Substitutions in a nanobody against a DUF6922 domain-containing protein

The target is a DUF6922 domain-containing protein from Chloroflexota.

Target sequence: MDTHLPESAYKYFWDINPAELDVAAHPRYVIERLLEYGDFPELRWLFARFSREEIVGALKRSRTLTLRSANFWSQIFDVSHRQVKCLSKRFQQTQNRIWQR

Starting nanobody, numbered sequentially along the chain: QVQLVESGGGLVQAGGSLRLSCGASGTSLIFLYMGWYRQASGKQRELVASIIIGIGPNYADSVKGRFTISRDNAKNTVYLQMNSLKPEDTAVYYCKAALRPRGEEYEYWGQGTQVTVSS

Backbone model:
């Protein structure tokens, strides 16, 4: 199994040194970032590197995916919106209060 | 303009087989996702089978072992081989395809093809 990001993905990991990232140690971080930002080559790598269960698990528990990304991937993976934290009514109500001014 | 066109539907006796095809035109991009949904009269549309590039196929429990989804990336085409058909498989079958170039989500639906399974 790959332990390093493909070089084409480095541009999506601006907050770290992506060449030094251990993918096996930080699976949810990698999955969330590439689901949000990755293009076809990075998504193809992601889908080959991680199991459906790992990817769906990260999708369900994510607090950082945008609503658009969470909705899109829920449809692709056939996951109920109720199972996805970012898409729950309760989570959206909390986020609205935090960002309201 | 991207279009999905289903074919291969028809009338078949219970226990029979059909092969559905869905061809995409108007794009050279490879879809991340291709899938088959069905809608029986008076019911909600439901997923039958889907295939995600790099992961492989996923099936509804009601069709596992009887239906096989496959894709031909060179032709941008998805197939559904339906064996051991039952009257409850009667529905309009819809093709769906999705891709996400540069982070923009695109989903496409075909117009559907009728499958009727007589007892």
């Amino acid at each position: 199994m790959d332990t390093h990001l493909p070089e084409s993905a480095y541009k999506y990991f601006w907050d770290i040194n992506p060449a030094e990232l251990d993918v096996a140690a930080h699976p949810r971080y990698v999955i969330e970032r590439l689901l949000e930002y990755g293009d076809f080559p990075e998504l193809r790598w992601l889908f080959a590197r991680f199991s459906r269960e790992e990817i769906v698990g990260a999708l369900k528990r994510s607090r950082t995916l945008t609503l658009r990304s969470a909705n899109f991937w829920s449809q692709i993976f056939d996951v109920s919106h109720r199972q996805v934290k970012c898409l729950s009514k309760r989570f959206q109500q909390t986020q609205n209060r935090i960002w309201q001014r | 303009q991207v279009q999905l066109v289903e074919s291969g539907g028809g009338l078949v006796q219970a226990g029979g087989s059909l092969r559905l095809s869905c061809g995409a035109s108007g794009t050279s991009l490879i879809f991340l996702y291709m899938g088959w949904y069905r809608q029986a009269s008076g019911k909600q549309r439901e997923l039958v089978a889907s295939i995600i590039i790099g992961i492989g196929p996923n099936y509804a429990d009601s069709v596992k072992g009887r239906f096989t989804i496959s894709r031909d990336n060179a032709k941008n085409t998805v197939y559904l081989q339906m064996n051991s058909l039952k009257p409850e498989d009667t529905a309009v079958y819809y093709c769906k395809a999705a891709l996400r170039p540069r982070g923009e989500e695109y989903e496409y639906w075909g117009q559907g093809t009728q499958v009727t399974v007589s007892s």

Nothing here is measured; all structures and effects on binding are computed predictions.

1. I30P, I53V and R100K on the binder: predicted binding is up relative to the starting design. In CDR1, P30 keeps the contact with target F40, while V53 in CDR2 meets both F40 and R44. In CDR3, lysine retains arginine's hydrogen bond to the target's E36 backbone and its contacts with F72 and W73, but drops the bonds to L35 and S69. Binder E105 now hydrogen-bonds to target S69 and the R68 backbone, and binder E107 reaches F72. No single substitution can take the credit, and all three are carried forward.

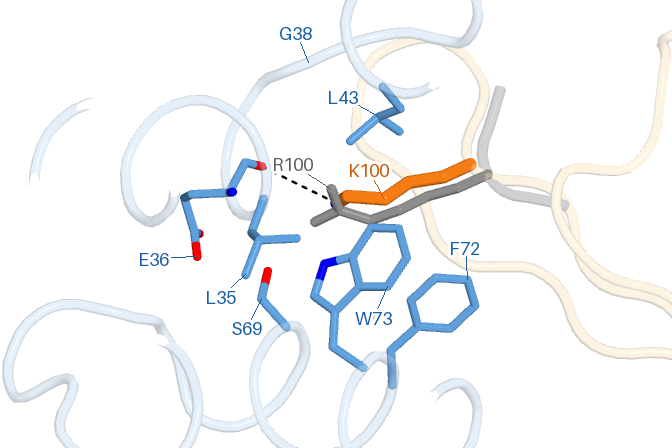
R100K, with the old side chain in gray, the new one in orange, and target residues including L35, E36, S69, F72 and W73 in blue. Here and below, any dashes link polar atoms that lie close in one sampled model; some don't hold up in repeat predictions, and the text doesn't count them.

2. With N58Y and E105W, the modelled interface is far worse than that of the best design so far. In CDR2, Y58 makes fuller contact with target R52. In CDR3, W105 lies against target R68, S69 and F72, but gives up glutamate's salt bridge to R68 and its hydrogen bonds. The added bulk may be poor compensation for those interactions.

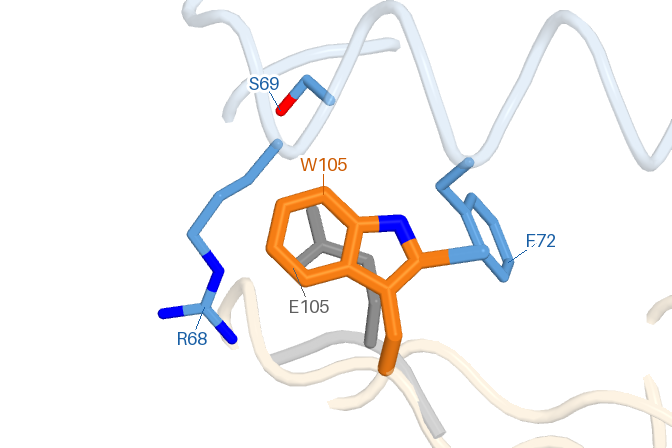
E105W beside target R68, S69 and F72.

3. When introduced together, P30S, F31L and Y33R are predicted to impair binding greatly. Beforehand, these CDR1 residues face nonpolar target side chains: P30 rests on F40, F31 grazes it, and Y33 covers I76. The variant cannot be placed on the target with confidence, so its contacts are unknown. Serine and arginine may be too polar for this surface.

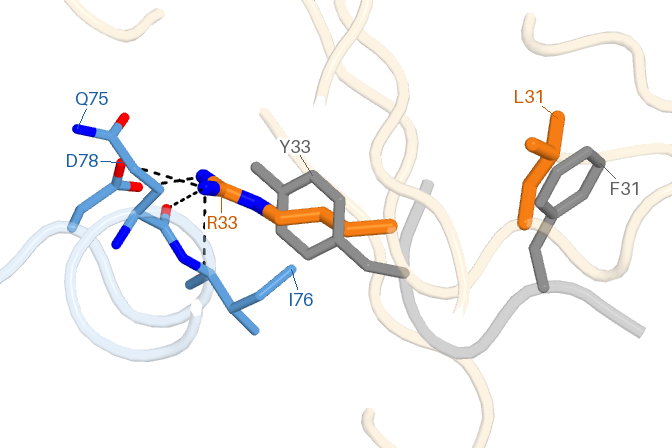
Y33R and F31L, with target Q75, I76 and D78.

4. The Y33M and I52S variant looks, in the model, like a much worse binder than the best design so far. Methionine preserves the contact with target I76. In CDR2, however, I52 sits among target F47, I76 and F77, and the small, polar serine holds none of them. Leaving that hydrophobic cluster uncovered is the likelier cause.

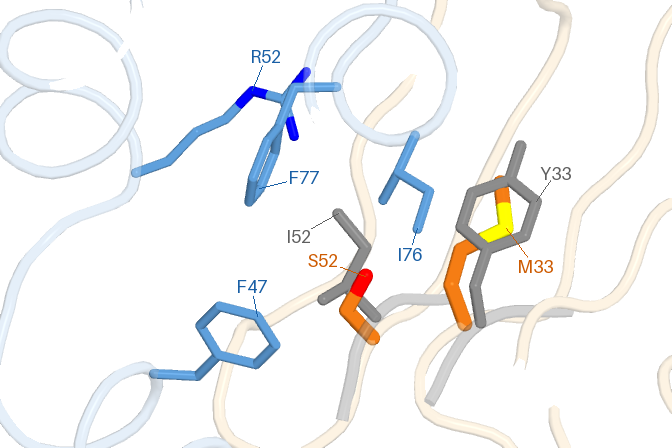
I52S and Y33M, with target F47, R52, I76 and F77.

5. Bearing I55W, K96Y and E105W, the binder is expected to bind far less strongly. Binder W55 keeps isoleucine's contacts with target F47 and F77, reaches the target's R52 and I55, and hydrogen-bonds to the F47 backbone. In CDR3, Y96 preserves lysine's hydrogen bond to target Q75. As in round 2, W105 forfeits the polar links to target R68 and S69, making it a suspect, though it is not tested alone.

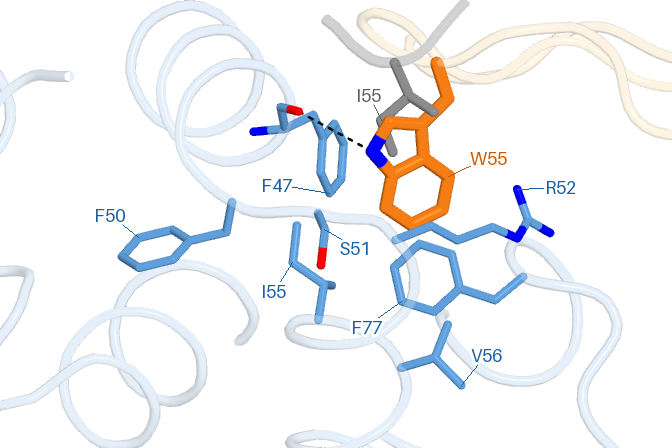
Binder I55W among target residues including F47, R52, I55 and F77.

6. E105S and E107K on the binder: predicted binding is sharply down. S105 has no stable hold on the target, and K107 trades glutamate's contact with target F72 for a hydrogen bond to Q75. Binder K100 also leaves target F72 and W73. Replacing both acidic residues may unsettle the way CDR3 lies beside the target's positively charged R68.

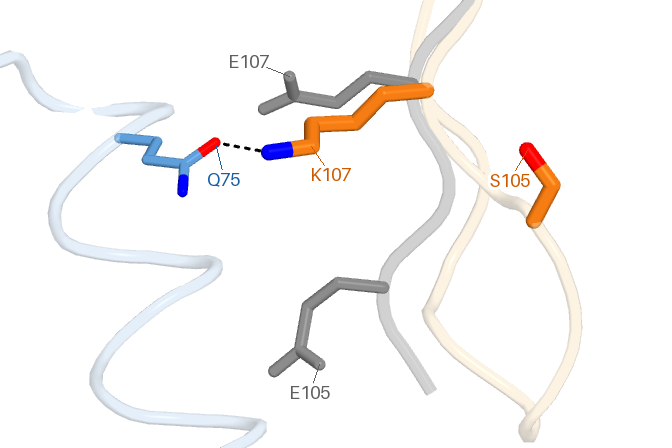
E105S and E107K with target Q75, the old binder overlaid on the new pose.

7. The computed interface for L32F and G54L is much poorer than that of the best design so far. Binder L32 normally nestles against target F40 and L43, while G54 in CDR2 skims R44, F47 and A48. Both replacements are larger, so crowding is possible, but the model finds no reliable arrangement of the complex in which to check this.

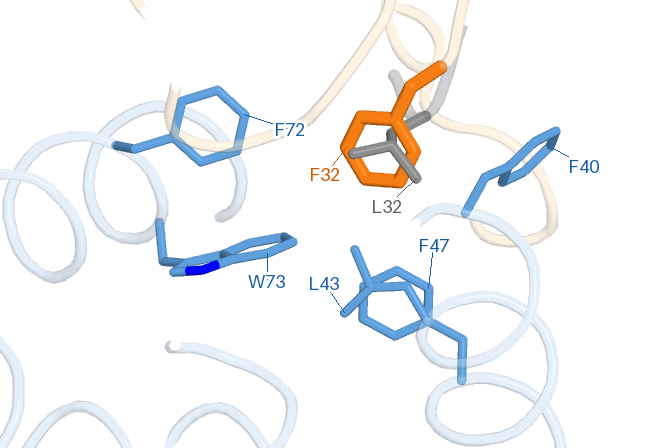
L32F with target F40, L43, F47, F72 and W73.

8. Introducing N58Y and R102T severely weakens predicted binding. This time Y58 finds no lasting partner, losing even asparagine's faint contact with target R52. In CDR3, the backbone hydrogen bond from R102 to target D39 gives way to a glancing contact. A side chain can influence where its backbone sits, which may account for part of the decline.

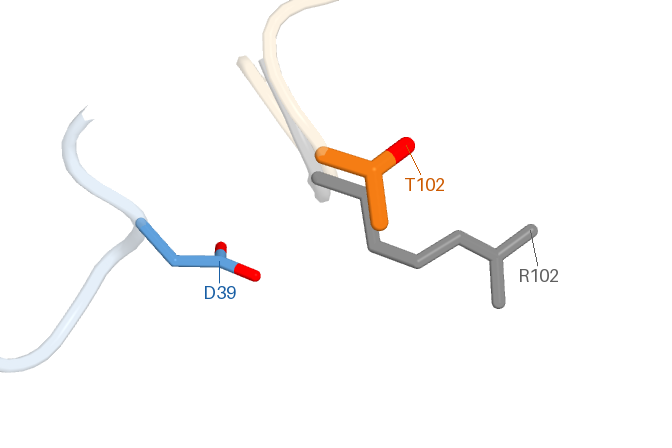
R102T beside target D39.

9. The variant with F31W, L99E and R102S is modelled as a far worse binder than the best design so far. Binder positions 31 and 99 remain at the fringes of target F40 and F72, respectively. S102 loses the bond to target D39, and binder K100 releases E36 and F72. Binder L32 also shifts from target F40 to F47 and W73, suggesting a disturbance that extends beyond CDR3.

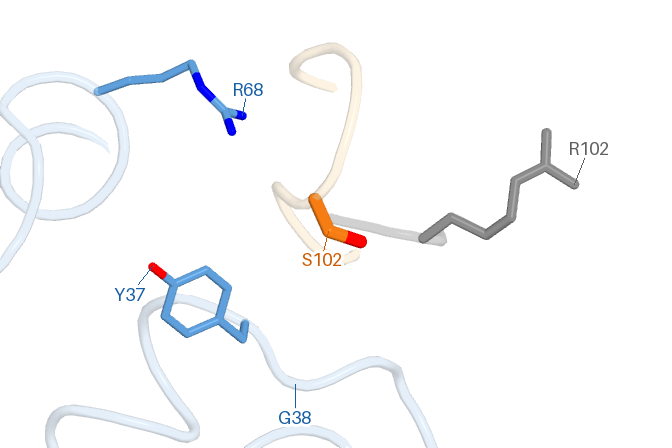
R102S with target Y37, G38 and R68, the old binder overlaid on the new pose.

10. Carrying L32G and V53W, the binder is predicted to hold the target much more weakly. Glycine has no side chain to replace leucine against target F40 and L43, and W53 keeps R44 but leaves F40. Both substitutions thus withdraw from the same aromatic ring, a plausible reason for the loss.

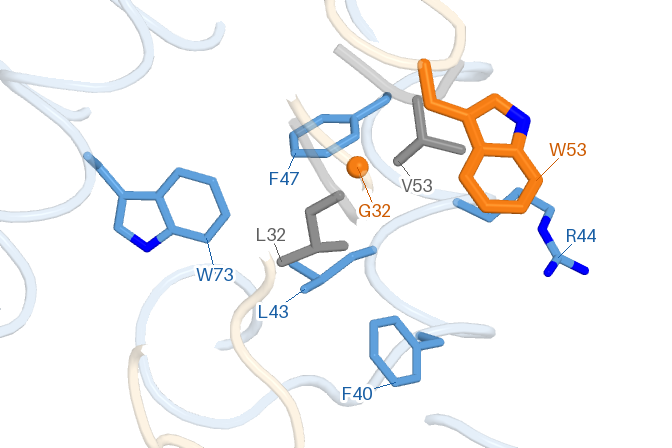
V53W and L32G, with target residues including F40, L43 and R44.

11. E105P alone on the binder: computed binding is steeply down. Glutamate's salt bridge and hydrogen bonds around target R68 and S69 disappear, as does its contact with F72, and proline makes no consistent contact in their place. Binder K100 also comes away from target F72 and W73. Proline restricts the backbone, and in this design it seems to displace the loop.

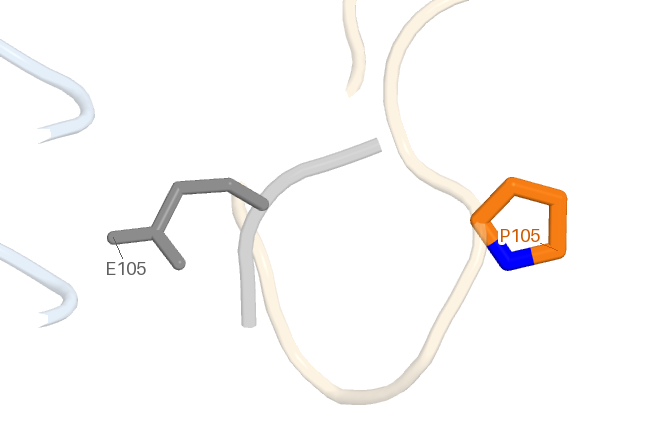
E105P, the old binder overlaid on the new pose, with no target residue close enough to be drawn.

12. With F31T and R102L, the predicted interface is worse than that of the best design so far. Binder position 31 only brushes target F40, before and after. L102 lacks the backbone hydrogen bond to target D39, as do threonine and serine in earlier rounds. This points to a role for R102, although each replacement comes with other substitutions.

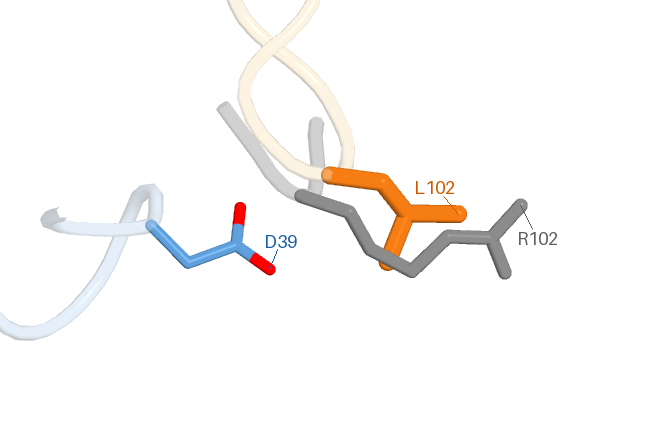
R102L beside target D39.

13. When placed in this binder, I55L, K96G and K100F are expected to impair binding heavily. Binder L55 still meets target F47 and F77, but G96 loses the hydrogen bond to Q75. F100 cannot donate lysine's side-chain hydrogen bond to the target's E36 backbone, and it does not settle against F72 or W73 either. Binder R102 and E105 lose backbone bonds too, so the damage probably lies in CDR3.

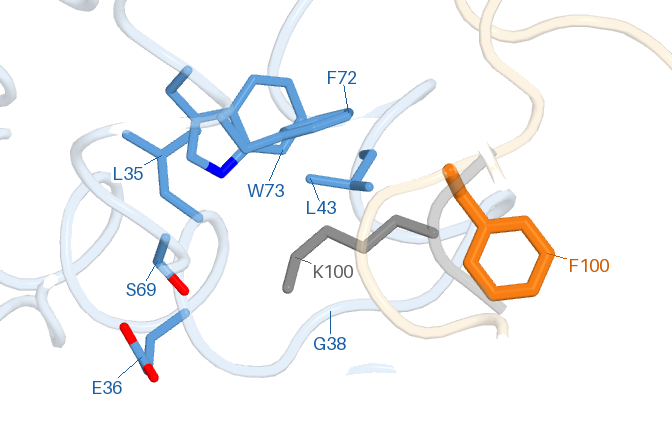
K100F with target residues including L35, E36, F72 and W73.

14. The P101H variant looks, by prediction, like a better binder than the best design so far, which is still that of round 1. Like proline, this CDR3 histidine only grazes target D39, so its own contacts do not explain the gain. Its neighbour K100 adds a hydrogen bond to the target's L35 backbone and moves from F72 and W73 to L43, while binder L32 exchanges L43 for W73. Removing proline may let the loop settle differently. P101H is carried forward.

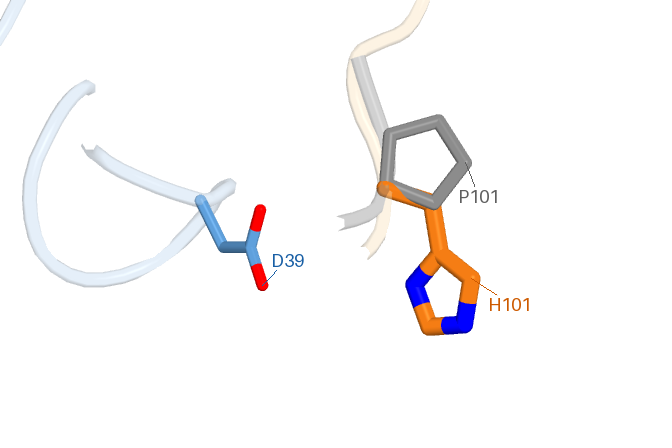
P101H beside target D39.

15. Bearing I52Y, the binder is predicted to bind far less strongly. Tyrosine retains the contacts with target F47, I76 and F77 and even hydrogen-bonds to the I76 backbone. However, binder I55 loses target F77, and binder L32 moves from W73 back to L43. The larger ring may crowd a site that isoleucine already fills well.

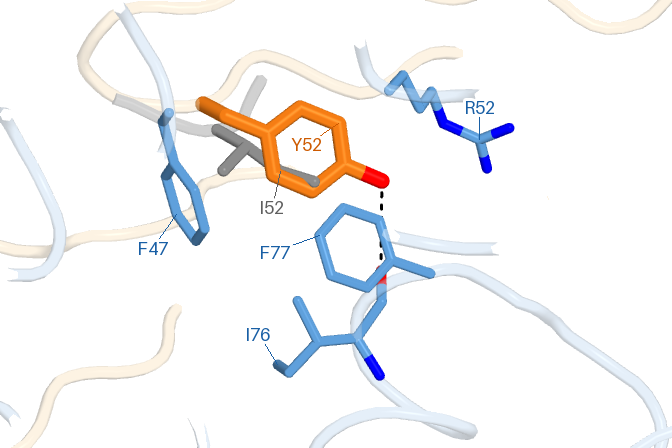
I52Y with target F47, R52, I76 and F77.

16. G54E and E105P on the binder: predicted binding is up relative to the best design so far. E54 lies firmly against target R44, F47 and A48, which glycine only skims, and its charge may suit R44, though no salt bridge is seen. P105 gives up the salt bridge to target R68 but stays against R68 and F72 and makes a backbone hydrogen bond to R68. The contrast with round 11 suggests that H101 or E54 helps accommodate proline, or that E54 outweighs its cost. Both substitutions are kept.

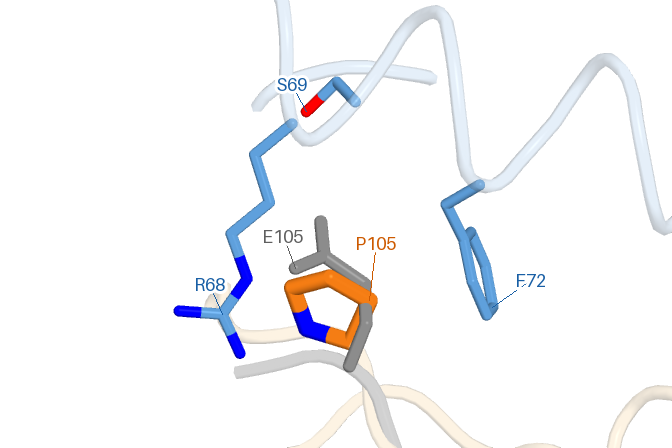
E105P with target R68, S69 and F72.

The best design overall combines I30P, I53V, G54E, R100K, P101H and E105P. Its interface is modelled with confidence, and it is predicted to bind far better than the starting nanobody.

Final sequence: QVQLVESGGGLVQAGGSLRLSCGASGTSLPFLYMGWYRQASGKQRELVASIIVEIGPNYADSVKGRFTISRDNAKNTVYLQMNSLKPEDTAVYYCKAALKHRGEPYEYWGQGTQVTVSS

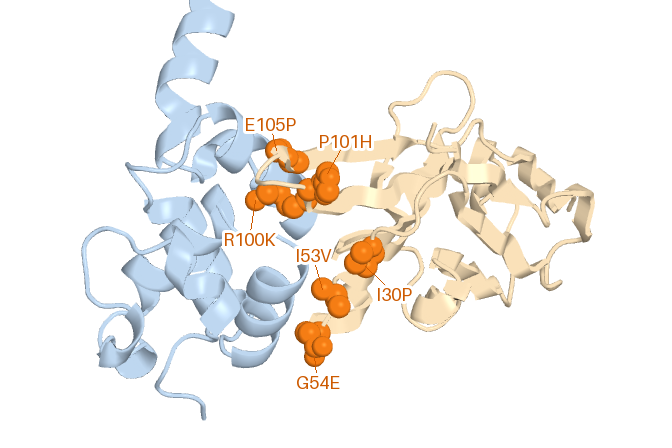
The whole final complex, with the target in pale blue, the binder in pale orange and the side chains that differ from the start as orange spheres.

The predictions favor moderately sized nonpolar side chains against the target's hydrophobic helical surface. Binder P30, L32 and V53 gather around target F40, binder I52 and I55 cover F47 and F77, and binder Y33 and I52 meet I76. Next to these, binder position 54 accommodates a glutamate lying along target R44, F47 and A48.

In CDR3, they favor polar links around a contact with target F72. Lysine at binder position 100 offers an amine to the backbone of target L35 and G38, and a hydrocarbon stem to L43, F72 and W73. Binder K96 hydrogen-bonds to target Q75, and the backbones of binder R102 and G103 hold D39. Histidine is preferred to proline at binder position 101. Position 105 does best when it stays against target R68 and F72, either as glutamate or, alongside H101 and E54, as proline; in the final design, binder E104 supplies the salt bridge to R68.

The predictions argue directly against I52Y, and against E105P without its companion substitutions. Less certainly, because the changes come in combinations, they disfavor serine at binder position 52, glycine or phenylalanine at 32, phenylalanine at 100, tryptophan or serine at 105, and replacing R102. Extra bulk or an extra hydrogen bond is no guarantee of better predicted binding here, so each substitution is best judged by what it does to the contacts around it.